# Varying a nanobody against the UPF0102 protein ST44_01010

The nanobody in this series covers a mixed surface on ST44_01010, a UPF0102 protein from Prevotellaceae. Strands supply hydrophobic side chains, two helices contribute further contacts, and loops carry several negatively charged aspartates. All structures and outcomes here are computed, not measured, so real binding may differ.

Target sequence: MAQHNDFGKWGEDLAVHYLSEKGYAILERDWRYGHKDIDIIAISDDTLVFVEVKTRRNDTFMRPEQSVDWKKIKNITLAANHYVKMNGIDLQIRFDIISIVAKGADGKCSIDHIESAFLPYYFR

Starting nanobody: QLQLVESGGGLVQAGGSMRLSCAASGSISGRLMGWHRQAPGKQRELVAAIYRTLTAADDSVKGRFTISRDNTKNTVYLQMNSLKVEDTAVYYCARGNGASDRDKYWGQGTQVTVSS

Backbone model:
Amino acid sequence: MAQHNDFGKWGEDLAVHYLSEKGYAILERDWRYGHKDIDIIAISDDTLVFVEVKTRRNDTFMRPEQSVDWKKIKNITLAANHYVKMNGIDLQIRFDIISIVAKGADGKCSIDHIESAFLPYYFR
Amino acid sequence: QLQLVESGGGLVQAGGSMRLSCAASGSISGRLMGWHRQAPGKQRELVAAIYRTLTAADDSVKGRFTISRDNTKNTVYLQMNSLKVEDTAVYYCARGNGASDRDKYWGQGTQVTVSS
């Protein structure tokens, strides 16, 4: 039986740890608006950062950052726009991907933080 | 030009509470405000941040420390409960300026010492 929820939560926890060590303040985890969600919302300096966490087990056919499709990008951007308007945000906006590849059953992994992975102004 | 003045620090026993205040000489409305701390021999670290009504706190203080603001008084607060010896540090208030860290406005700091 697949443990998809545990694997996803593991990846998200790891991403939160990584961001916190780099000085980000975490505002939201798994923030939802309708059928759309944003994995992590964080602040670094005067930048509001929306983070998509991608996790893959060993040797997938595709690198995690290559699996983000345009429909997902559109949905993330729409949800982010609502968050910005709802909270009266007047900060720079950034969309990042954190790619995590599990190297085995033992919690070993590689982490790749792709800052500004897609453009924030598509739906401004 | 903008000045930030921290107050409320001092000596407190472990398990105790303390409230820090940061008075700004000008408007902080709509600005990102934060509390940082620096223990001896360590780098300054973000403790908590507030932007409008949104708040965040470092995992080491979550549930114990609460940041708040009063824009009409141009003041930011840090309520610190269940204090631990490892919370001993100089606490700094900062206002973000919409730019990099080197454009932030910083206070002079207030010492918090937690004794066992």

Residues are numbered sequentially along each chain, not by an antibody scheme. At the start, the nanobody's CDR2 lies across target residues A25 to L27 and N87 to L91, while CDR1 and CDR3 meet the target around D46. Every swap is in the nanobody, and each step is made on, and compared with, the best design so far.

## Step 1: L32Y/Y51R

L32 in CDR1 rests against the target's I43 and D46. Y51 in CDR2 contacts target I89 and L91 and hydrogen-bonds to the D90 backbone. What happens when both change?

Result: The pair is predicted to weaken binding greatly, and no reliable binding pose emerges. Extra bulk or a charge beside hydrophobic residues could be responsible, but the swaps cannot be separated.

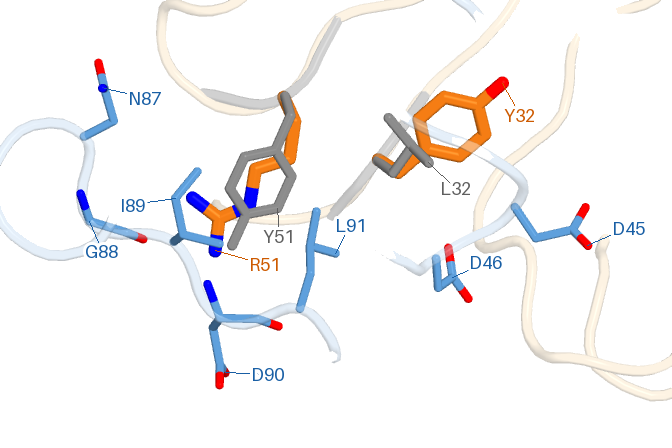
L32Y/Y51R overlaid on the earlier pose near target D46, I89 and L91, with old side chains gray, new ones orange and target residues blue. Dashes in these pictures mark polar contacts in a single prediction; the discussion ignores those that don't recur across predictions.

## Step 2: G98Y

G98 in CDR3 only grazes the target's D46. How does a tyrosine fare here?

Result: It underperforms in silico, leaving the nanobody's placement uncertain. The loop may lack room for a large ring.

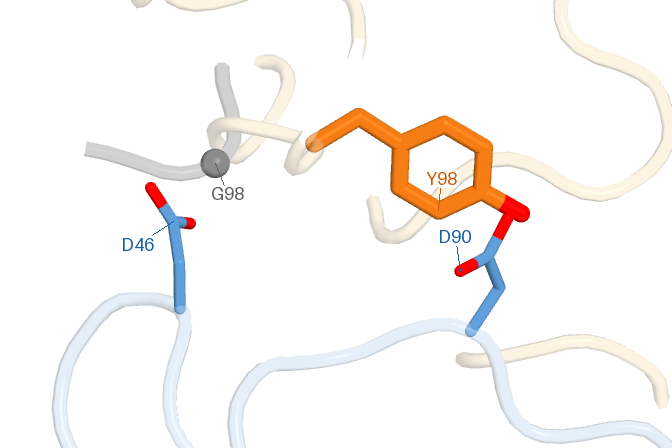
G98Y beside target D46 and D90.

## Step 3: A99G/K104N

In CDR3, A99 has no consistent target contact, while K104 forms a salt bridge with target D45. What does shortening both do?

Result: The variant is predicted to bind far worse and has no dependable pose. The lost charge or a floppier loop might contribute.

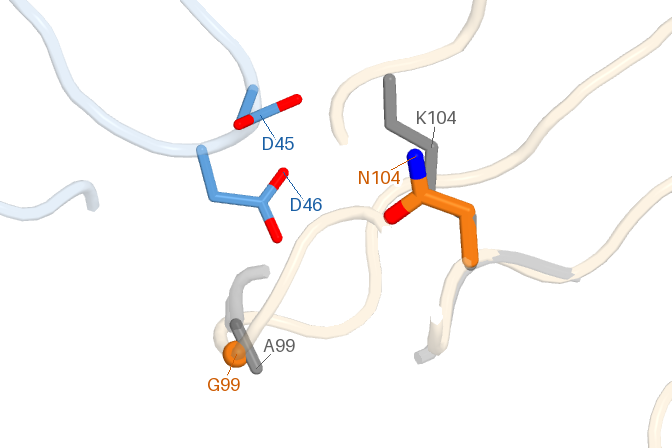
A99G/K104N overlaid on the earlier pose near target D45 and D46.

## Step 4: N97G

N97 in CDR3 hydrogen-bonds to target D46 through its own backbone. What if its side chain goes?

Result: The swap is predicted to improve binding and is carried forward. The backbone bond survives, and the nanobody's A99 and S100 now engage target D90, although K104 loses its bridge to target D45. Glycine probably lets the loop settle differently.

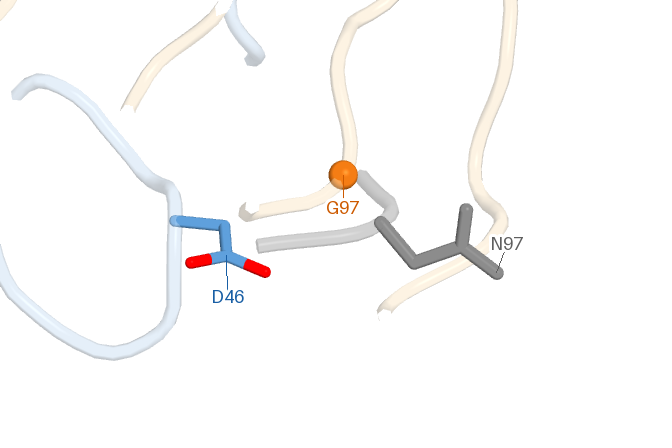
N97G beside target D46.

## Step 5: G98S

G98 now lightly brushes the target's D90 and L91. Does serine make a difference?

Result: G98S outperforms the best design so far in silico and is kept. Serine sits against target D90, suggesting that a small side chain can add contact where tyrosine may be too large.

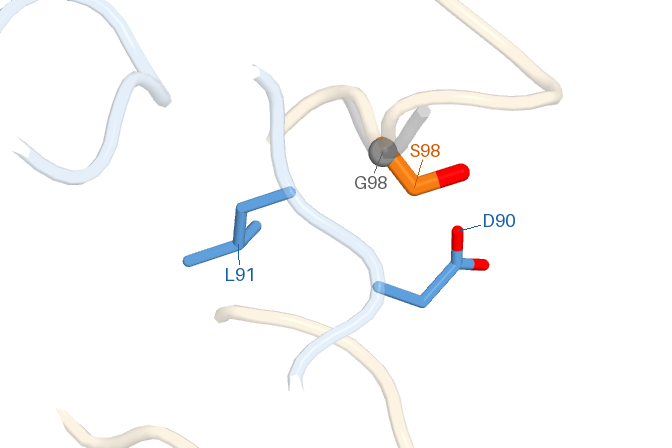
G98S beside target D90 and L91.

## Step 6: T55P/G96L

T55 in CDR2 skims target I26 and L27, and G96 in CDR3 skims target D45 and D46. What do proline and leucine bring?

Result: Together they are predicted to strengthen binding greatly, and both stay. Each still makes little contact, but the interface shifts. The nanobody's A57 gains a backbone hydrogen bond with target I26, D58 takes over from D59 in bonding to target S20, and D59 meets target V16. Meanwhile, L32 leaves target I43 and L54 leaves target Y83. Stiffer loops may explain the gain, though neither swap can be credited alone.

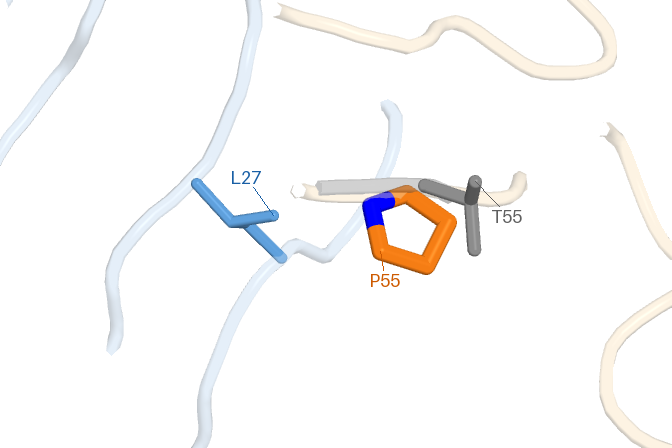
T55P beside target L27.

## Step 7: Y51H/D58Y

Y51 lies against target I89 and L91 and hydrogen-bonds to the G88 and D90 backbones. D58, also in CDR2, bonds to target S20. How do histidine and tyrosine compare?

Result: Binding is predicted to be far worse. H51 keeps the bond to target D90 but not G88, and Y58 merely rests on target S20. Despite some new packing elsewhere, CDR3 loses contacts with target D46 and D90, which may account for the drop.

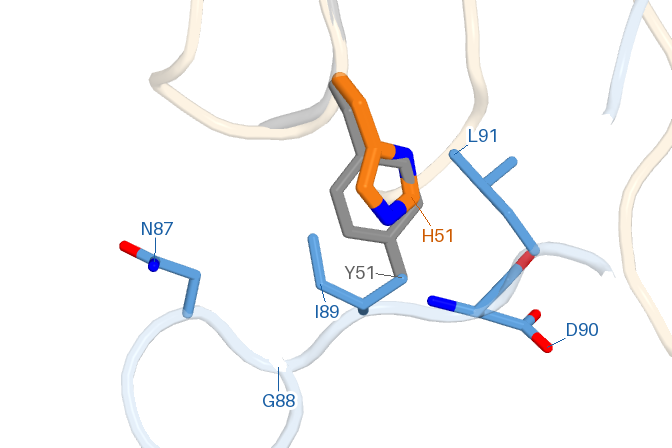
Y51H beside target residues N87 to L91.

## Step 8: L54F

L54 in CDR2 leans on N87, in a target helix. What about a larger, aromatic side chain?

Result: L54F is predicted to impair binding severely. Phenylalanine still touches target N87, and the hydrogen bond to target S20 passes from D58 to the nanobody's D59 backbone. These contacts do not explain so large a loss.

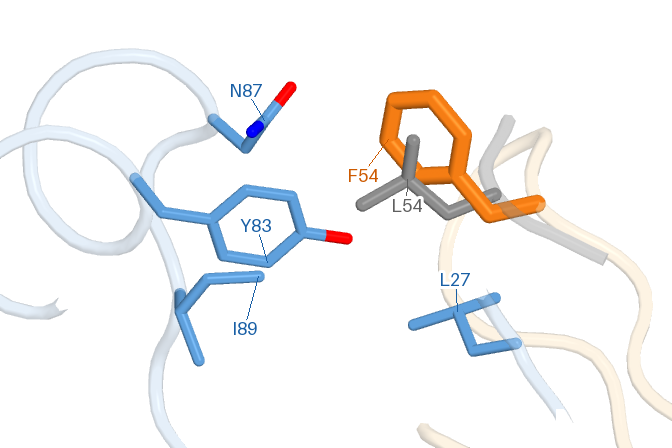
L54F among target L27, Y83, N87 and I89.

## Step 9: D58Q

D58 hydrogen-bonds to S20 on the other target helix at this site. How does the longer, neutral glutamine do?

Result: Predicted binding is about the same, so D58 stays. Q58 rests against target S20 while the nanobody's D59 backbone supplies a hydrogen bond, perhaps compensating.

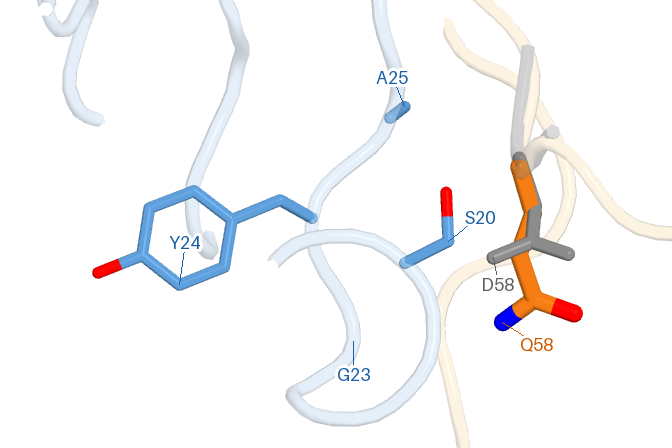
D58Q near target S20, G23, Y24 and A25.

## Step 10: A57F

A57 in CDR2 pairs backbone to backbone with I26 on a target strand. Does side-chain size matter here?

Result: The two designs perform about equally in silico, and A57 remains. F57 keeps the same hydrogen bond, probably because it does not involve the side chain.

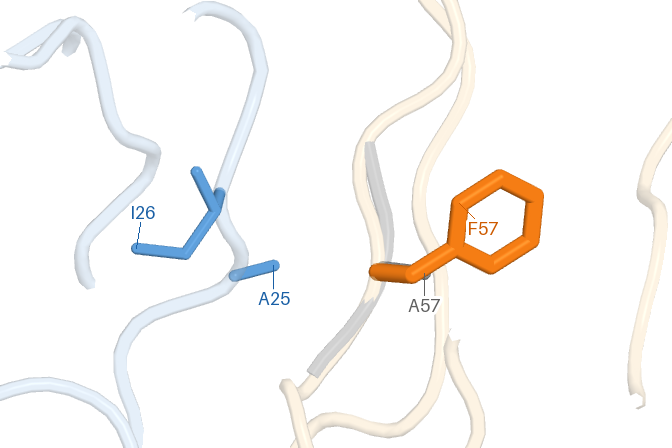
A57F beside target A25 and I26.

## Step 11: A56W

Next door, A56 nestles against target A25 and L27. What does tryptophan do in its place?

Result: The swap is predicted to weaken binding sharply, with no convincing pose. There is probably too little space against the strand for its rings.

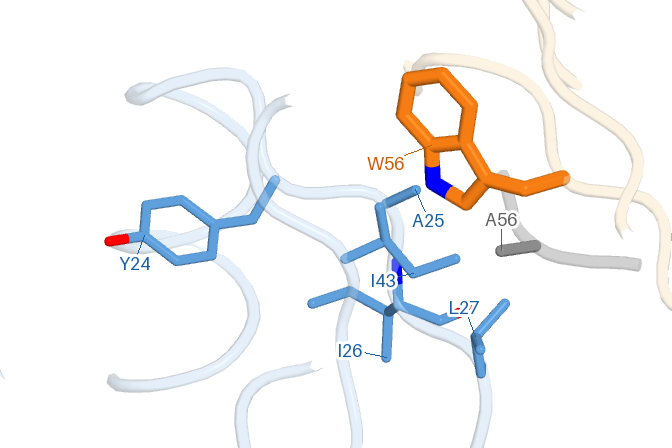
A56W near target residues Y24 to L27 and I43.

## Step 12: L54H

L54's partner, target N87, is polar. How does a side chain capable of hydrogen bonding fare?

Result: Histidine underperforms by a wide margin in silico, even though it keeps the contact and adds a hydrogen bond to target N87. Leucine's shape and hydrophobicity may matter more than that bond.

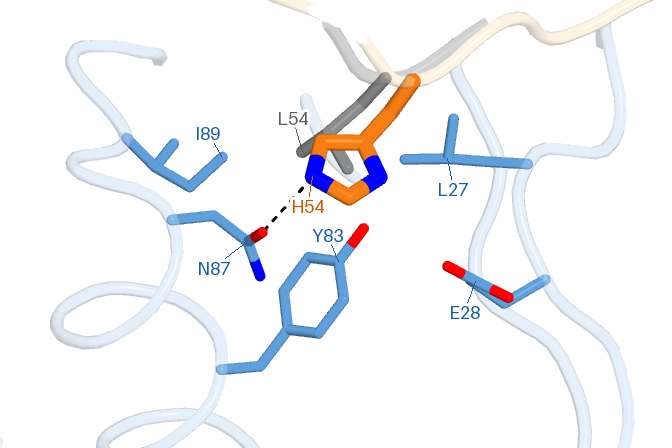
L54H among target L27, E28, Y83, N87 and I89.

## Step 13: L32N

L32 now touches target D46 and L91. What changes with asparagine, similar in size but polar?

Result: This variant is predicted to bind far worse and cannot be placed reliably. Losing hydrophobic contact with target L91 is a plausible cause.

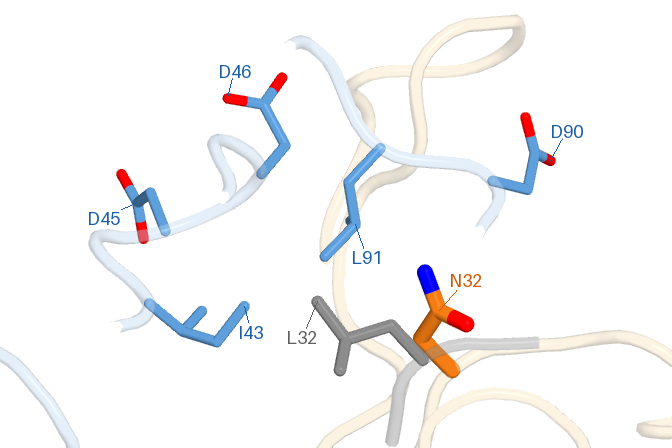
L32N near target I43, D46 and L91.

## Step 14: D58K/G97Y

D58 hydrogen-bonds to target S20, and the G97 backbone to target D46. What follows when both residues grow?

Result: The pair is predicted to impair binding greatly. K58 scarcely reaches the target, and Y97 presses on target D46 without the backbone bond. The nanobody's R102 also loses its salt bridge to target D46 and its packing against Q92. Since position 58 tolerates glutamine, a disturbed CDR3 seems the likelier cause, though lysine may contribute.

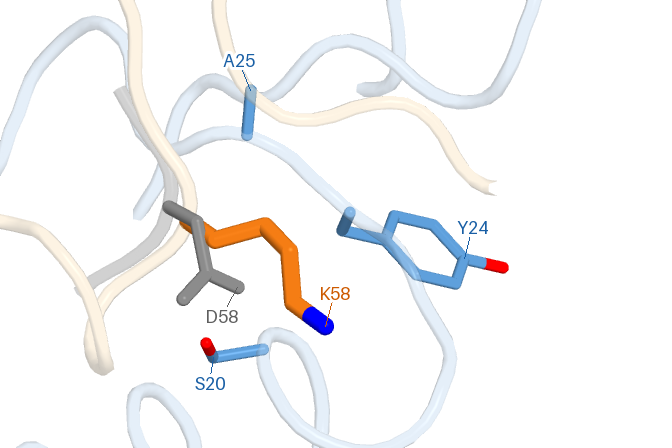
D58K near target S20, Y24 and A25.

## Step 15: L32H

How does histidine's polar ring compare with L32 against target D46 and L91?

Result: It underperforms heavily in silico, and its pose is unresolved. As with asparagine, the site appears to prefer a nonpolar side chain.

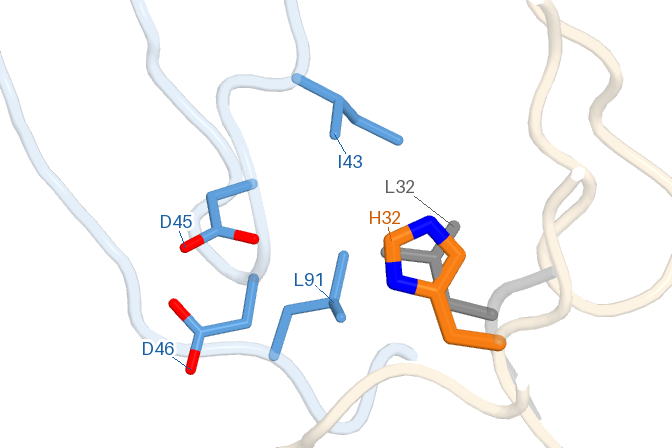
L32H near target I43, D45, D46 and L91.

## Step 16: L54D

What if L54, resting on target N87, becomes a short, negatively charged aspartate?

Result: L54D is predicted to weaken binding substantially. Aspartate makes only glancing contact with target L27 and N87. Alongside the phenylalanine and histidine variants, this suggests a preference for an aliphatic side chain of leucine's size.

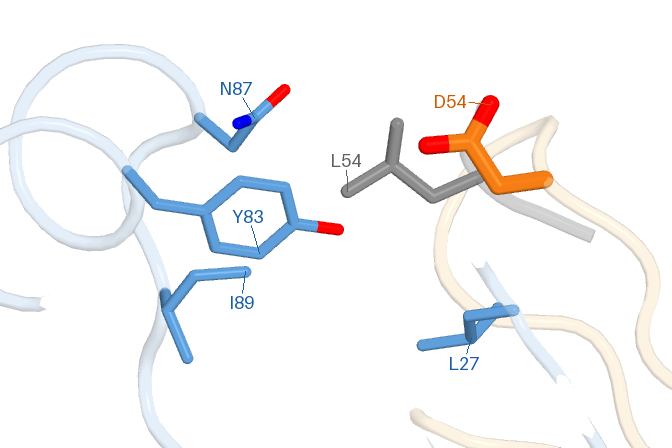
L54D among target L27, Y83, N87 and I89.

## The final design: T55P/G96L/N97G/G98S

The best design overall carries the swaps from steps 4, 5 and 6. It is predicted to bind far better than the start, with a confidently modelled interface.

Final nanobody: QLQLVESGGGLVQAGGSMRLSCAASGSISGRLMGWHRQAPGKQRELVAAIYRTLPAADDSVKGRFTISRDNTKNTVYLQMNSLKVEDTAVYYCARLGSASDRDKYWGQGTQVTVSS

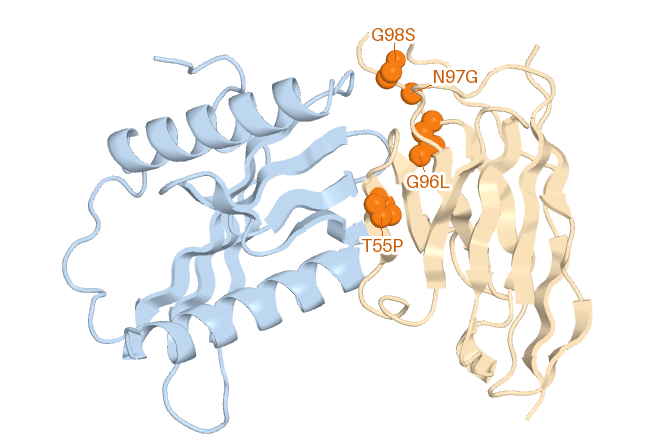
The final complex, with the target pale blue, the nanobody pale orange and side chains that differ from the start as orange spheres.

## What this target wants from a binder

Along the target's strands, the predictions favor a small side chain at nanobody position 56 and backbone pairing at 57, with framework L46 covering target A25 and I43. Position 57 tolerates phenylalanine, and 58 tolerates glutamine.

They also favor leucine at 32 and 54. Y51 is worth keeping for its packing and hydrogen bonds along target G88 to L91, although it changes only in paired swaps.

Facing the acidic loops, the preferred CDR3 has glycine at 97 and serine at 98. Its residues 98 to 100 engage target D90, while R102 and K104 supply positive charges for the target's D45 and D46 pair. P55 and L96 are favored together, possibly for shaping the loops.

In the nanobody, the predictions argue against polar residues at 32, rings or a negative charge at 54, and bulky side chains at 56 and 98, and possibly at 97.